Biochemist: The target is the low affinity immunoglobulin gamma Fc region receptor II-like protein of Melospiza melodia melodia: MQILVEPPWRPAVLWDRVTLTCPGSGTAGATTWYKDGQLWWQEGPDNFTAIERGTYMCHRPGTGLSPPVVVSDDLLVLQVPAGVLLEGDTMTLRCRCGHWNHIVTRVQFYQDEKEVRGFINRTELSLFPLQLHHSGHYSCGGLVGSWQSRSAAVTVKVYGEHFHGWNSSLLTPPMTLPSRLRVTVLTSSLLP

The starting minibinder has 63 residues: DKKEEFLEDLEELIEHEIEILNDFIEQAKKMSSERVKEMARKYRRRFIERLEDHIEFYREQNQ

Backbone model:
């Protein structure tokens, strides 16, 4: 179970007025929210707009604790799409100011501290098609006005299509299940 | 020139902060008085900091 973030970028930035949603069915007001490792809102709403920076987690009755979601107001923030990234996807990296809507210039993107691509006036880099070796720690540097800054690193993990939980009908603890190709055929044959 | 940019950015900041304040008010209806006061103090501090950053940003643009 994972907090839904709107707009769907991680980390979230405070300027965006990010809405955090603790997913699940059930009664409104049953959500427990944690901020920075401490109980923050007991019997709270299923969603709210974040007005403070911090690391949020939630749970609802019958679920475990969510993975954390970071809301940042750093001068420079590197954002990646929220959610799972698979081979063949497009991953867009965004280098932006986190606490106001200022233009970032002379952007340089890094993967594992190595330069990947730079732009004078562009702040987004799209990687397509996404591959397993695109996993790593990404950051960006750039100018906000005359202020030079470097973002915190964001860890990206790219998954192969055959690892994302396809063929759950063959879910056995041992990975004796082949990385099979048959799932695609069966899925299309089941559609009415 | 620079005055126009300063005022446009300030207007955007103020409009954005009004939206955040409205969000805070809606959330506060379900919070204890103690927590509302704490969050209000944090909001005030952040808003002042944003204004100071705005002023300093344009001072640095003047070289």
């Amino acid at each position: 179970m994972q907090i839904l973030v709107e707009p769907p970028w991680r980390p979230a930035v405070l300027w965006d007025r990010v809405t955090l949603t603790c997913p699940g069915s059930g009664t409104a007001g049953a959500t427990t929210w944690y901020k920075d490792g401490q109980l923050w809102w007991q019997e709270g709403p299923d969603n709210f707009t974040a007005i403070e920076r911090g690391t949020y987690m939630c749970h609802r009755p019958g679920t475990g604790l969510s993975p954390p979601v970071v809301v940042s107001d750093d001068l420079l923030v590197l954002q990646v799409p929220a959610g799972v990234l698979l081979e063949g996807d497009t991953m867009t990296l965004r280098c932006r100011c986190g606490h106001w809507n200022h233009i970032v210039t002379r952007v340089q993107f890094y993967q594992d501290e190595k330069e990947v691509r730079g732009f004078i006036n562009r702040t987004e880099l799209s990687l397509f098609p996404l591959q397993l070796h695109h996993s790593g720690h990404y950051s960006c540097g750039g100018l906000v006005g005359s202020w030079q800054s470097r973002s915190a690193a964001v860890t990206v993990k790219v998954y192969g299509e055959h690892f994302h939980g396809w063929n759950s009908s063959l879910l056995t603890p041992p990975m004796t299940l082949p990385s099979r190709l048959r799932v695609t055929v069966l899925t299309s044959s089941l559609l009415p | 020139d620079k005055k126009e940019e300063f005022l446009e950015d300030l207007e955007e900041l103020i409009e954005h902060e009004i939206e955040i304040l409205n969000d805070f008010i809606e959330q506060a209806k379900k919070m204890s008085s103690e927590r509302v006061k704490e969050m209000a103090r944090k909001y005030r501090r952040r808003f002042i900091e944003r204004l100071e950053d705005h002023i300093e940003f344009y001072r640095e643009q003047n070289q």

What does the site look like?

Structural biologist: It is rich in tryptophan, with the target's W15 in a helix, W40, W41 and W147 in strands, and W100 in a loop. Charged R17, E52 and D73 also lie in loops. Every structure and binding effect here is computed, not measured. The two-helix binder starts with no reliable placement, so no contacts can be assigned to it.

Biochemist: Does D9F+F24W+D53E+F57L, spread over both helices, strengthen its hold?

Structural biologist: No, predicted binding gets weaker. This mutant has no reliable placement either, so contacts cannot say why.

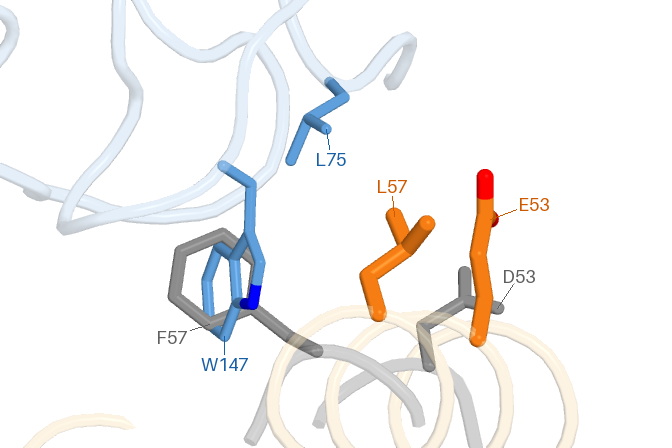
Binder mutations F57L and D53E, overlaid near target L75 and W147, with old side chains gray, new ones orange and target residues blue. Each close-up shows one of several predicted models, with close polar atoms joined by dashes; the discussion ignores those that don't recur across predictions.

Biochemist: If Q27L+R35S+R50Y+F57S were made, would it lose grip?

Structural biologist: Yes, its modelled grip would loosen. The binding mode stays uncertain, and no single mutation can be blamed.

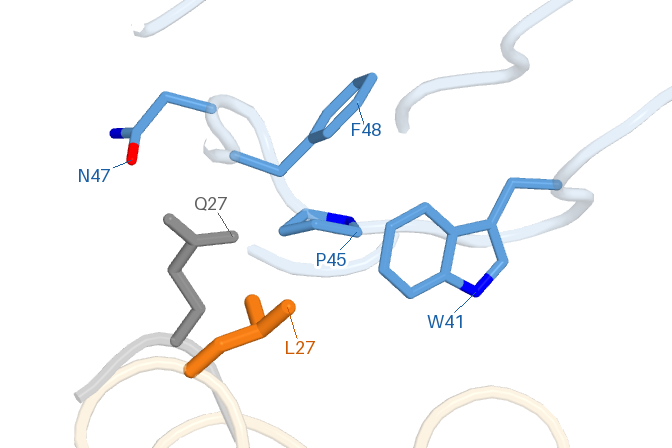
Binder Q27L, overlaid near target W41, P45, N47 and F48.

Biochemist: Could E19S+E60A, removing an acid from each helix, boost binding?

Structural biologist: No, predicted binding stays about level, still without a defined interface.

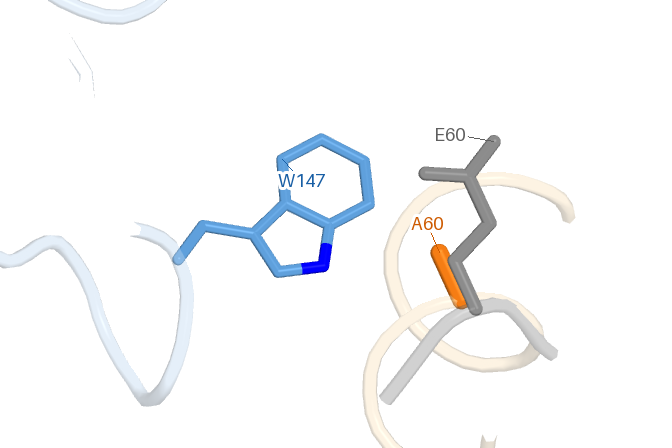
Binder E60A, overlaid near target W147.

Biochemist: Is D9G, in the first helix, a gain-of-affinity mutation?

Structural biologist: No, computed affinity is essentially unchanged, and the binder remains unplaced.

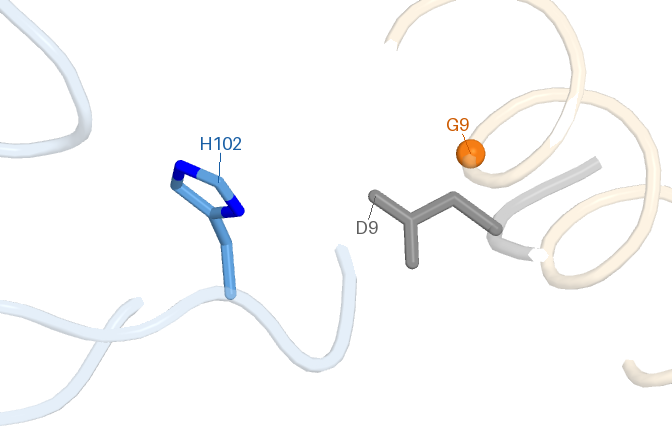
Binder D9G near target H102.

Biochemist: Assuming H16I+E19W+D23Q+F57W were built, would it beat the incumbent, our best design so far?

Structural biologist: Probably not; they are predicted to be even. The added hydrophobic surface yields no convincing fit, so the starting design stays.

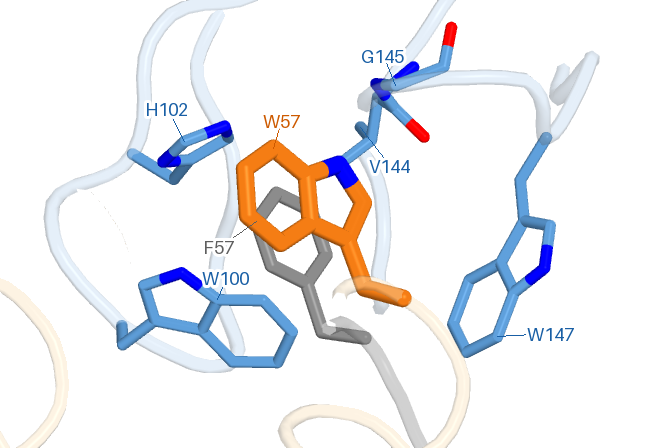
Binder F57W near target W100, H102, V144, G145 and W147.

Biochemist: What happens to affinity with A28S+D53E+H54F, in the connecting loop and second helix?

Structural biologist: Predicted affinity rises, and a credible complex appears. The binder's E53 hydrogen-bonds to target H99 and its F54 lies against target W100, while S28 makes no consistent contact. Glutamate's longer reach and an aromatic partner for tryptophan plausibly help, though the credit belongs to the set, and D53E was also in an earlier, weaker mutant. This becomes the incumbent.

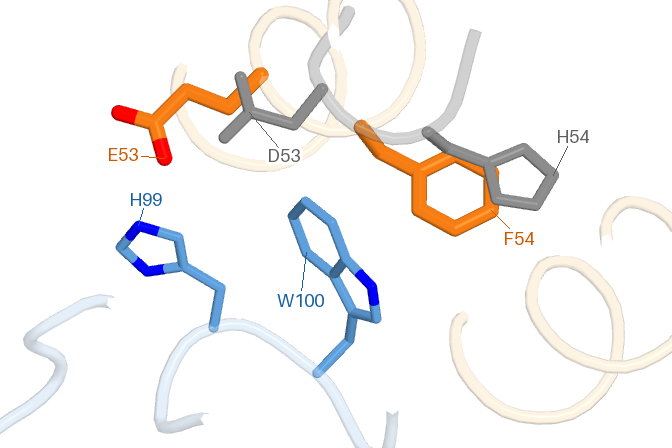
Binder D53E and H54F beside target H99 and W100.

Biochemist: Next is K42Y+R45K+F57P+E60M. The binder's K42 forms a salt bridge with target E52, which R45 only grazes. Its F57 nestles among target W100, H102, V144, G145 and W147, and its E60 hydrogen-bonds to that W147. Does this strengthen the hold?

Structural biologist: No, predicted binding gets much weaker, and the placement becomes unreliable. A charge pair, an aromatic ring and a hydrogen-bonding acid go at once, and proline may disrupt the helix. Their effects cannot be separated.

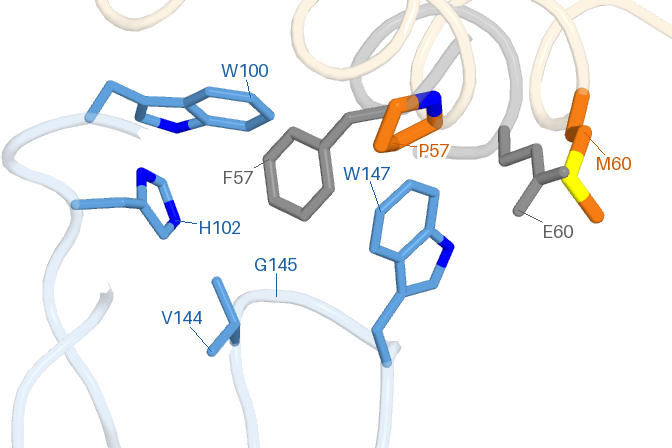
Binder F57P and E60M, overlaid near target W100, H102, V144, G145 and W147.

Biochemist: The binder's H16 touches target W15 and R17 and hydrogen-bonds to the W15 backbone. Would H16M lose grip?

Structural biologist: Yes, its modelled grip would loosen sharply, leaving no trustworthy binding mode. Methionine's side chain cannot donate that hydrogen bond, which probably helps position the first helix.

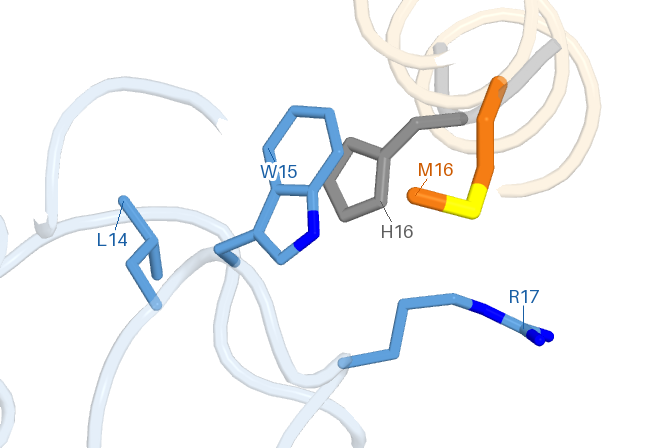
Binder H16M, overlaid near target L14, W15 and R17.

Biochemist: The binder's Q27 rests on target F48, and its R46 hydrogen-bonds to the backbone of target I51. Could Q27S+R46K boost binding?

Structural biologist: Yes, it is predicted to, and both mutations carry forward. S27 keeps the F48 contact and hydrogen-bonds to the target's T49 backbone, while K46 has no stable partner. The binder's F24 and S28 gain contact with target W41, and its M31 with target G44, although its D9 and E12 let go of target H102 and N101. The smaller serine may let the loop end settle closer.

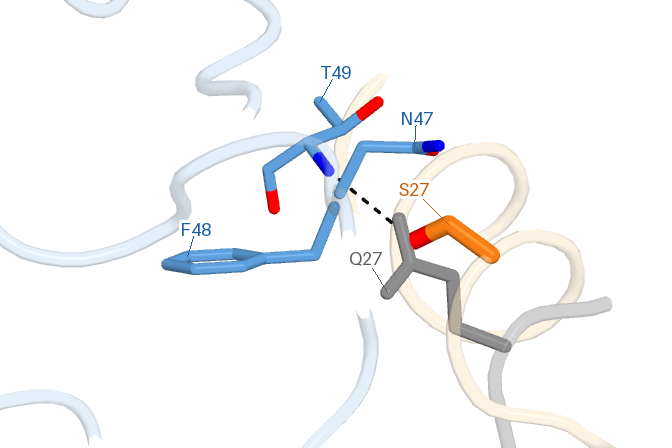
Binder Q27S near target N47, F48 and T49.

Biochemist: The binder's E19 lies against target R17 in a salt bridge. Is E19D a gain-of-affinity mutation?

Structural biologist: Yes, computed affinity improves, giving a new incumbent. Aspartate keeps the same contacts, and the binder's R50 gains a hydrogen bond to the target's D73 backbone. A shorter acid may hold the charge pair with less flexibility, but that is an inference.

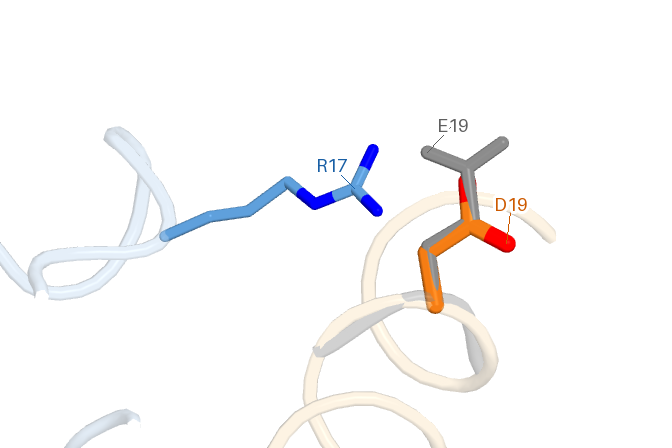
Binder E19D beside target R17.

Biochemist: The binder's L13 sits against target W15. Would L13M beat the incumbent?

Structural biologist: Probably not; it is predicted to fall far short. M13 still touches W15, and the binder's I20 gains target R17. But its S27 and R50 lose their hydrogen bonds to the target backbone, and its R35 leaves target W41. Branched leucine may seat the binder better, though the local contacts don't explain so large a drop.

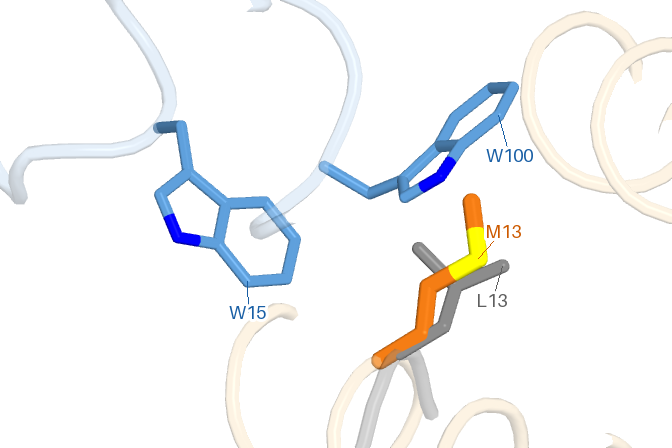
Binder L13M near target W15 and W100.

Biochemist: The binder's H16 still holds target W15 and R17, while its E17, N22 and K46 have no regular partners. What happens to affinity with H16N+E17F+N22E+K46R?

Structural biologist: Predicted affinity rises, and all four carry forward. N16 gives up R17 but keeps the packing and backbone hydrogen bond at W15, which fits the idea that this position needs a donor. The restored R46 touches target L14 and forms a salt bridge with target D73. F17 and E22 stay unengaged. The binder's I20 and M39 gain target R17 and I51 respectively, while S27 loses its hydrogen bond and M31 leaves target G44 and P45. The new charge pair may help, but nothing isolates it.

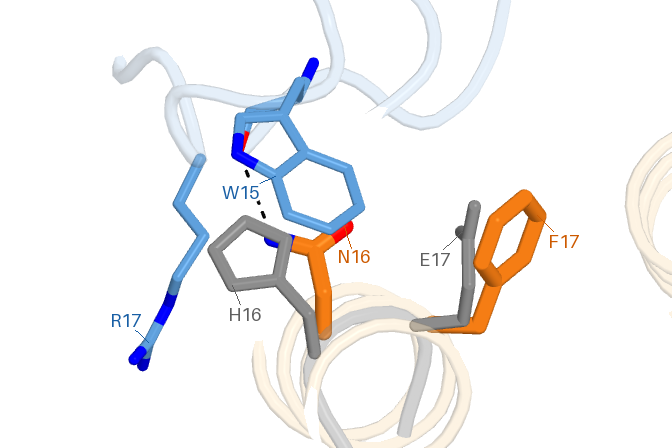
Binder H16N and E17F near target W15 and R17.

Biochemist: The binder's K42 still pairs with target E52, and its F57 lies between target W100 and W147. Does K42E+F57I strengthen the hold?

Structural biologist: No, predicted binding gets far weaker, with no dependable placement. E42 would face a like charge, and isoleucine lacks a flat ring for the tryptophans. Either or both could be responsible.

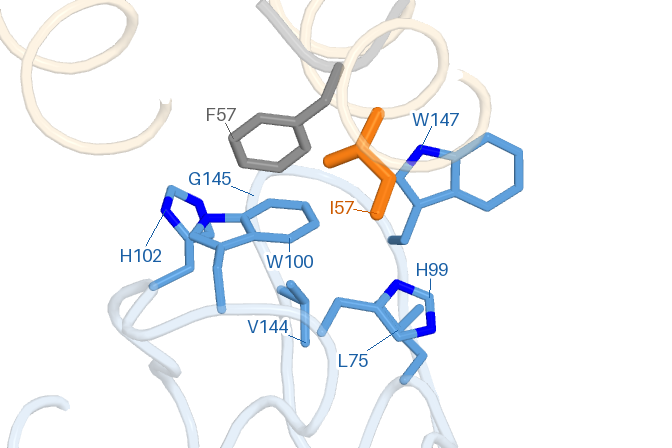
Binder F57I near target H99, W100, H102, V144, G145 and W147.

Biochemist: The binder's R35 lies on target W40 and hydrogen-bonds to its backbone. The binder's E53 hydrogen-bonds to target H99 and touches W100 and W147. Would R35A+E53L lose grip?

Structural biologist: Yes, its modelled grip would loosen greatly. A35 makes no lasting contact, and L53 touches all three residues without the hydrogen bond. The binder's R50 gains a bond to the H99 backbone, but its M39 leaves target I51 and its R46 ends up near target R53, a like charge. Hydrophobic contact apparently cannot make up for the combined losses.

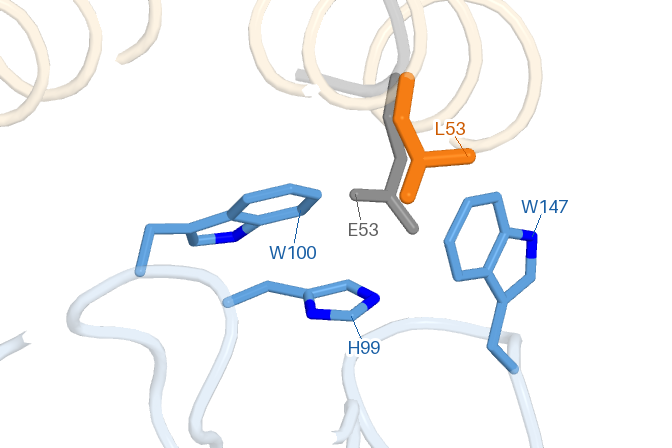
Binder E53L beside target H99, W100 and W147.

Biochemist: The binder's D23 forms a salt bridge with target R17 and touches T49. Could D23N boost binding?

Structural biologist: No, it is predicted to reduce binding. Asparagine keeps the T49 contact but loses the bridge. Contacts at target W15 also shuffle: the binder's I20 and Y43 arrive, E12 and L13 leave, and N16 loses its hydrogen bond. Since the two side chains are similar in shape, charge is probably what matters.

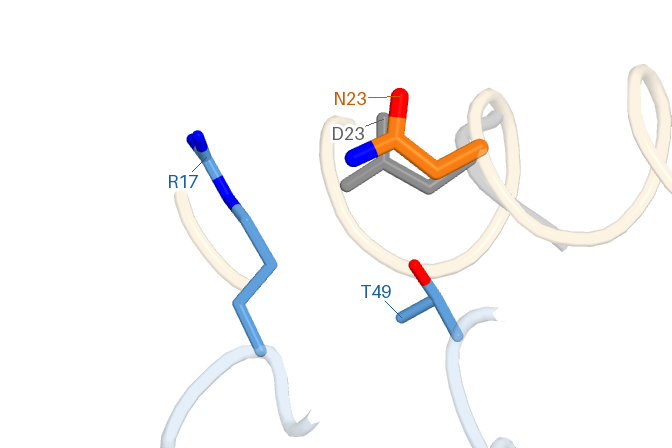
Binder D23N near target R17 and T49.

Biochemist: Is K42R, at the salt bridge to target E52, a gain-of-affinity mutation?

Structural biologist: No, computed affinity is about unchanged, so the incumbent stays. Arginine keeps the bridge, while the binder's R46 loses its packing against target D73. Either positive side chain seems to serve.

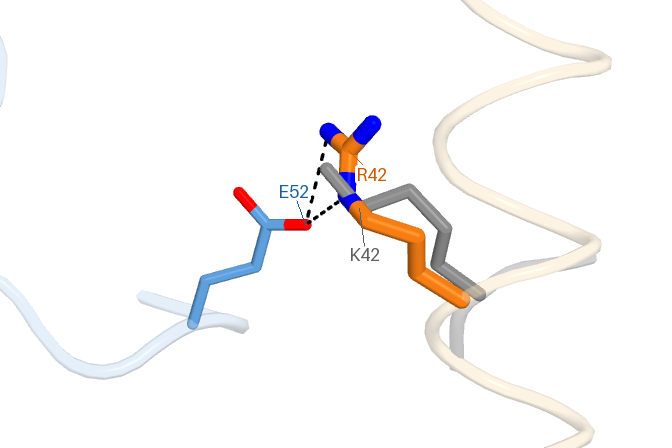
Binder K42R beside target E52.

Biochemist: Which design is best overall?

Structural biologist: The one carrying H16N+E17F+E19D+N22E+Q27S+A28S+D53E+H54F, which has a confidently modelled interface and is predicted to bind far better than the start: DKKEEFLEDLEELIENFIDILEDFIESSKKMSSERVKEMARKYRRRFIERLEEFIEFYREQNQ

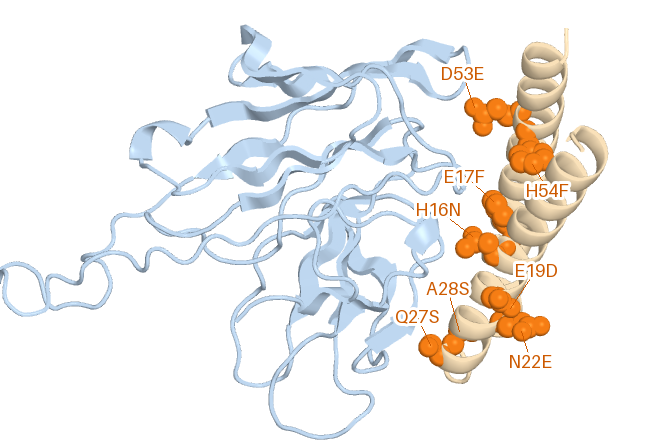
The final complex, with the target pale blue, the binder pale orange and side chains that differ from the start as orange spheres.

Biochemist: So what does this target want from a binder?

Structural biologist: On the binder's first helix, the predictions favor leucine at 13 and a hydrogen-bond donor at 16, both against target W15, and aspartates at 19 and 23 for target R17. Near the loop, the binder's F24, S27, S28 and M31 cover target W41 and F48.

On the second helix, they favor positive side chains at 42, 46 and 50 for target E52 and D73, R35 against target W40, glutamate at 53 for target H99, and phenylalanines at 54 and 57 for the patch around target W100 and W147, with the binder's E60 and Q61 hydrogen-bonding at its edge. Support for most of these comes from contacts and combined mutations, so it is less direct.

The clearest things to avoid are methionine at 13 or 16 and a neutralized 23. More tentatively, the predictions disfavor losing the positive charge at 42, the ring at 57, or the hydrogen bonds at 35 and 53.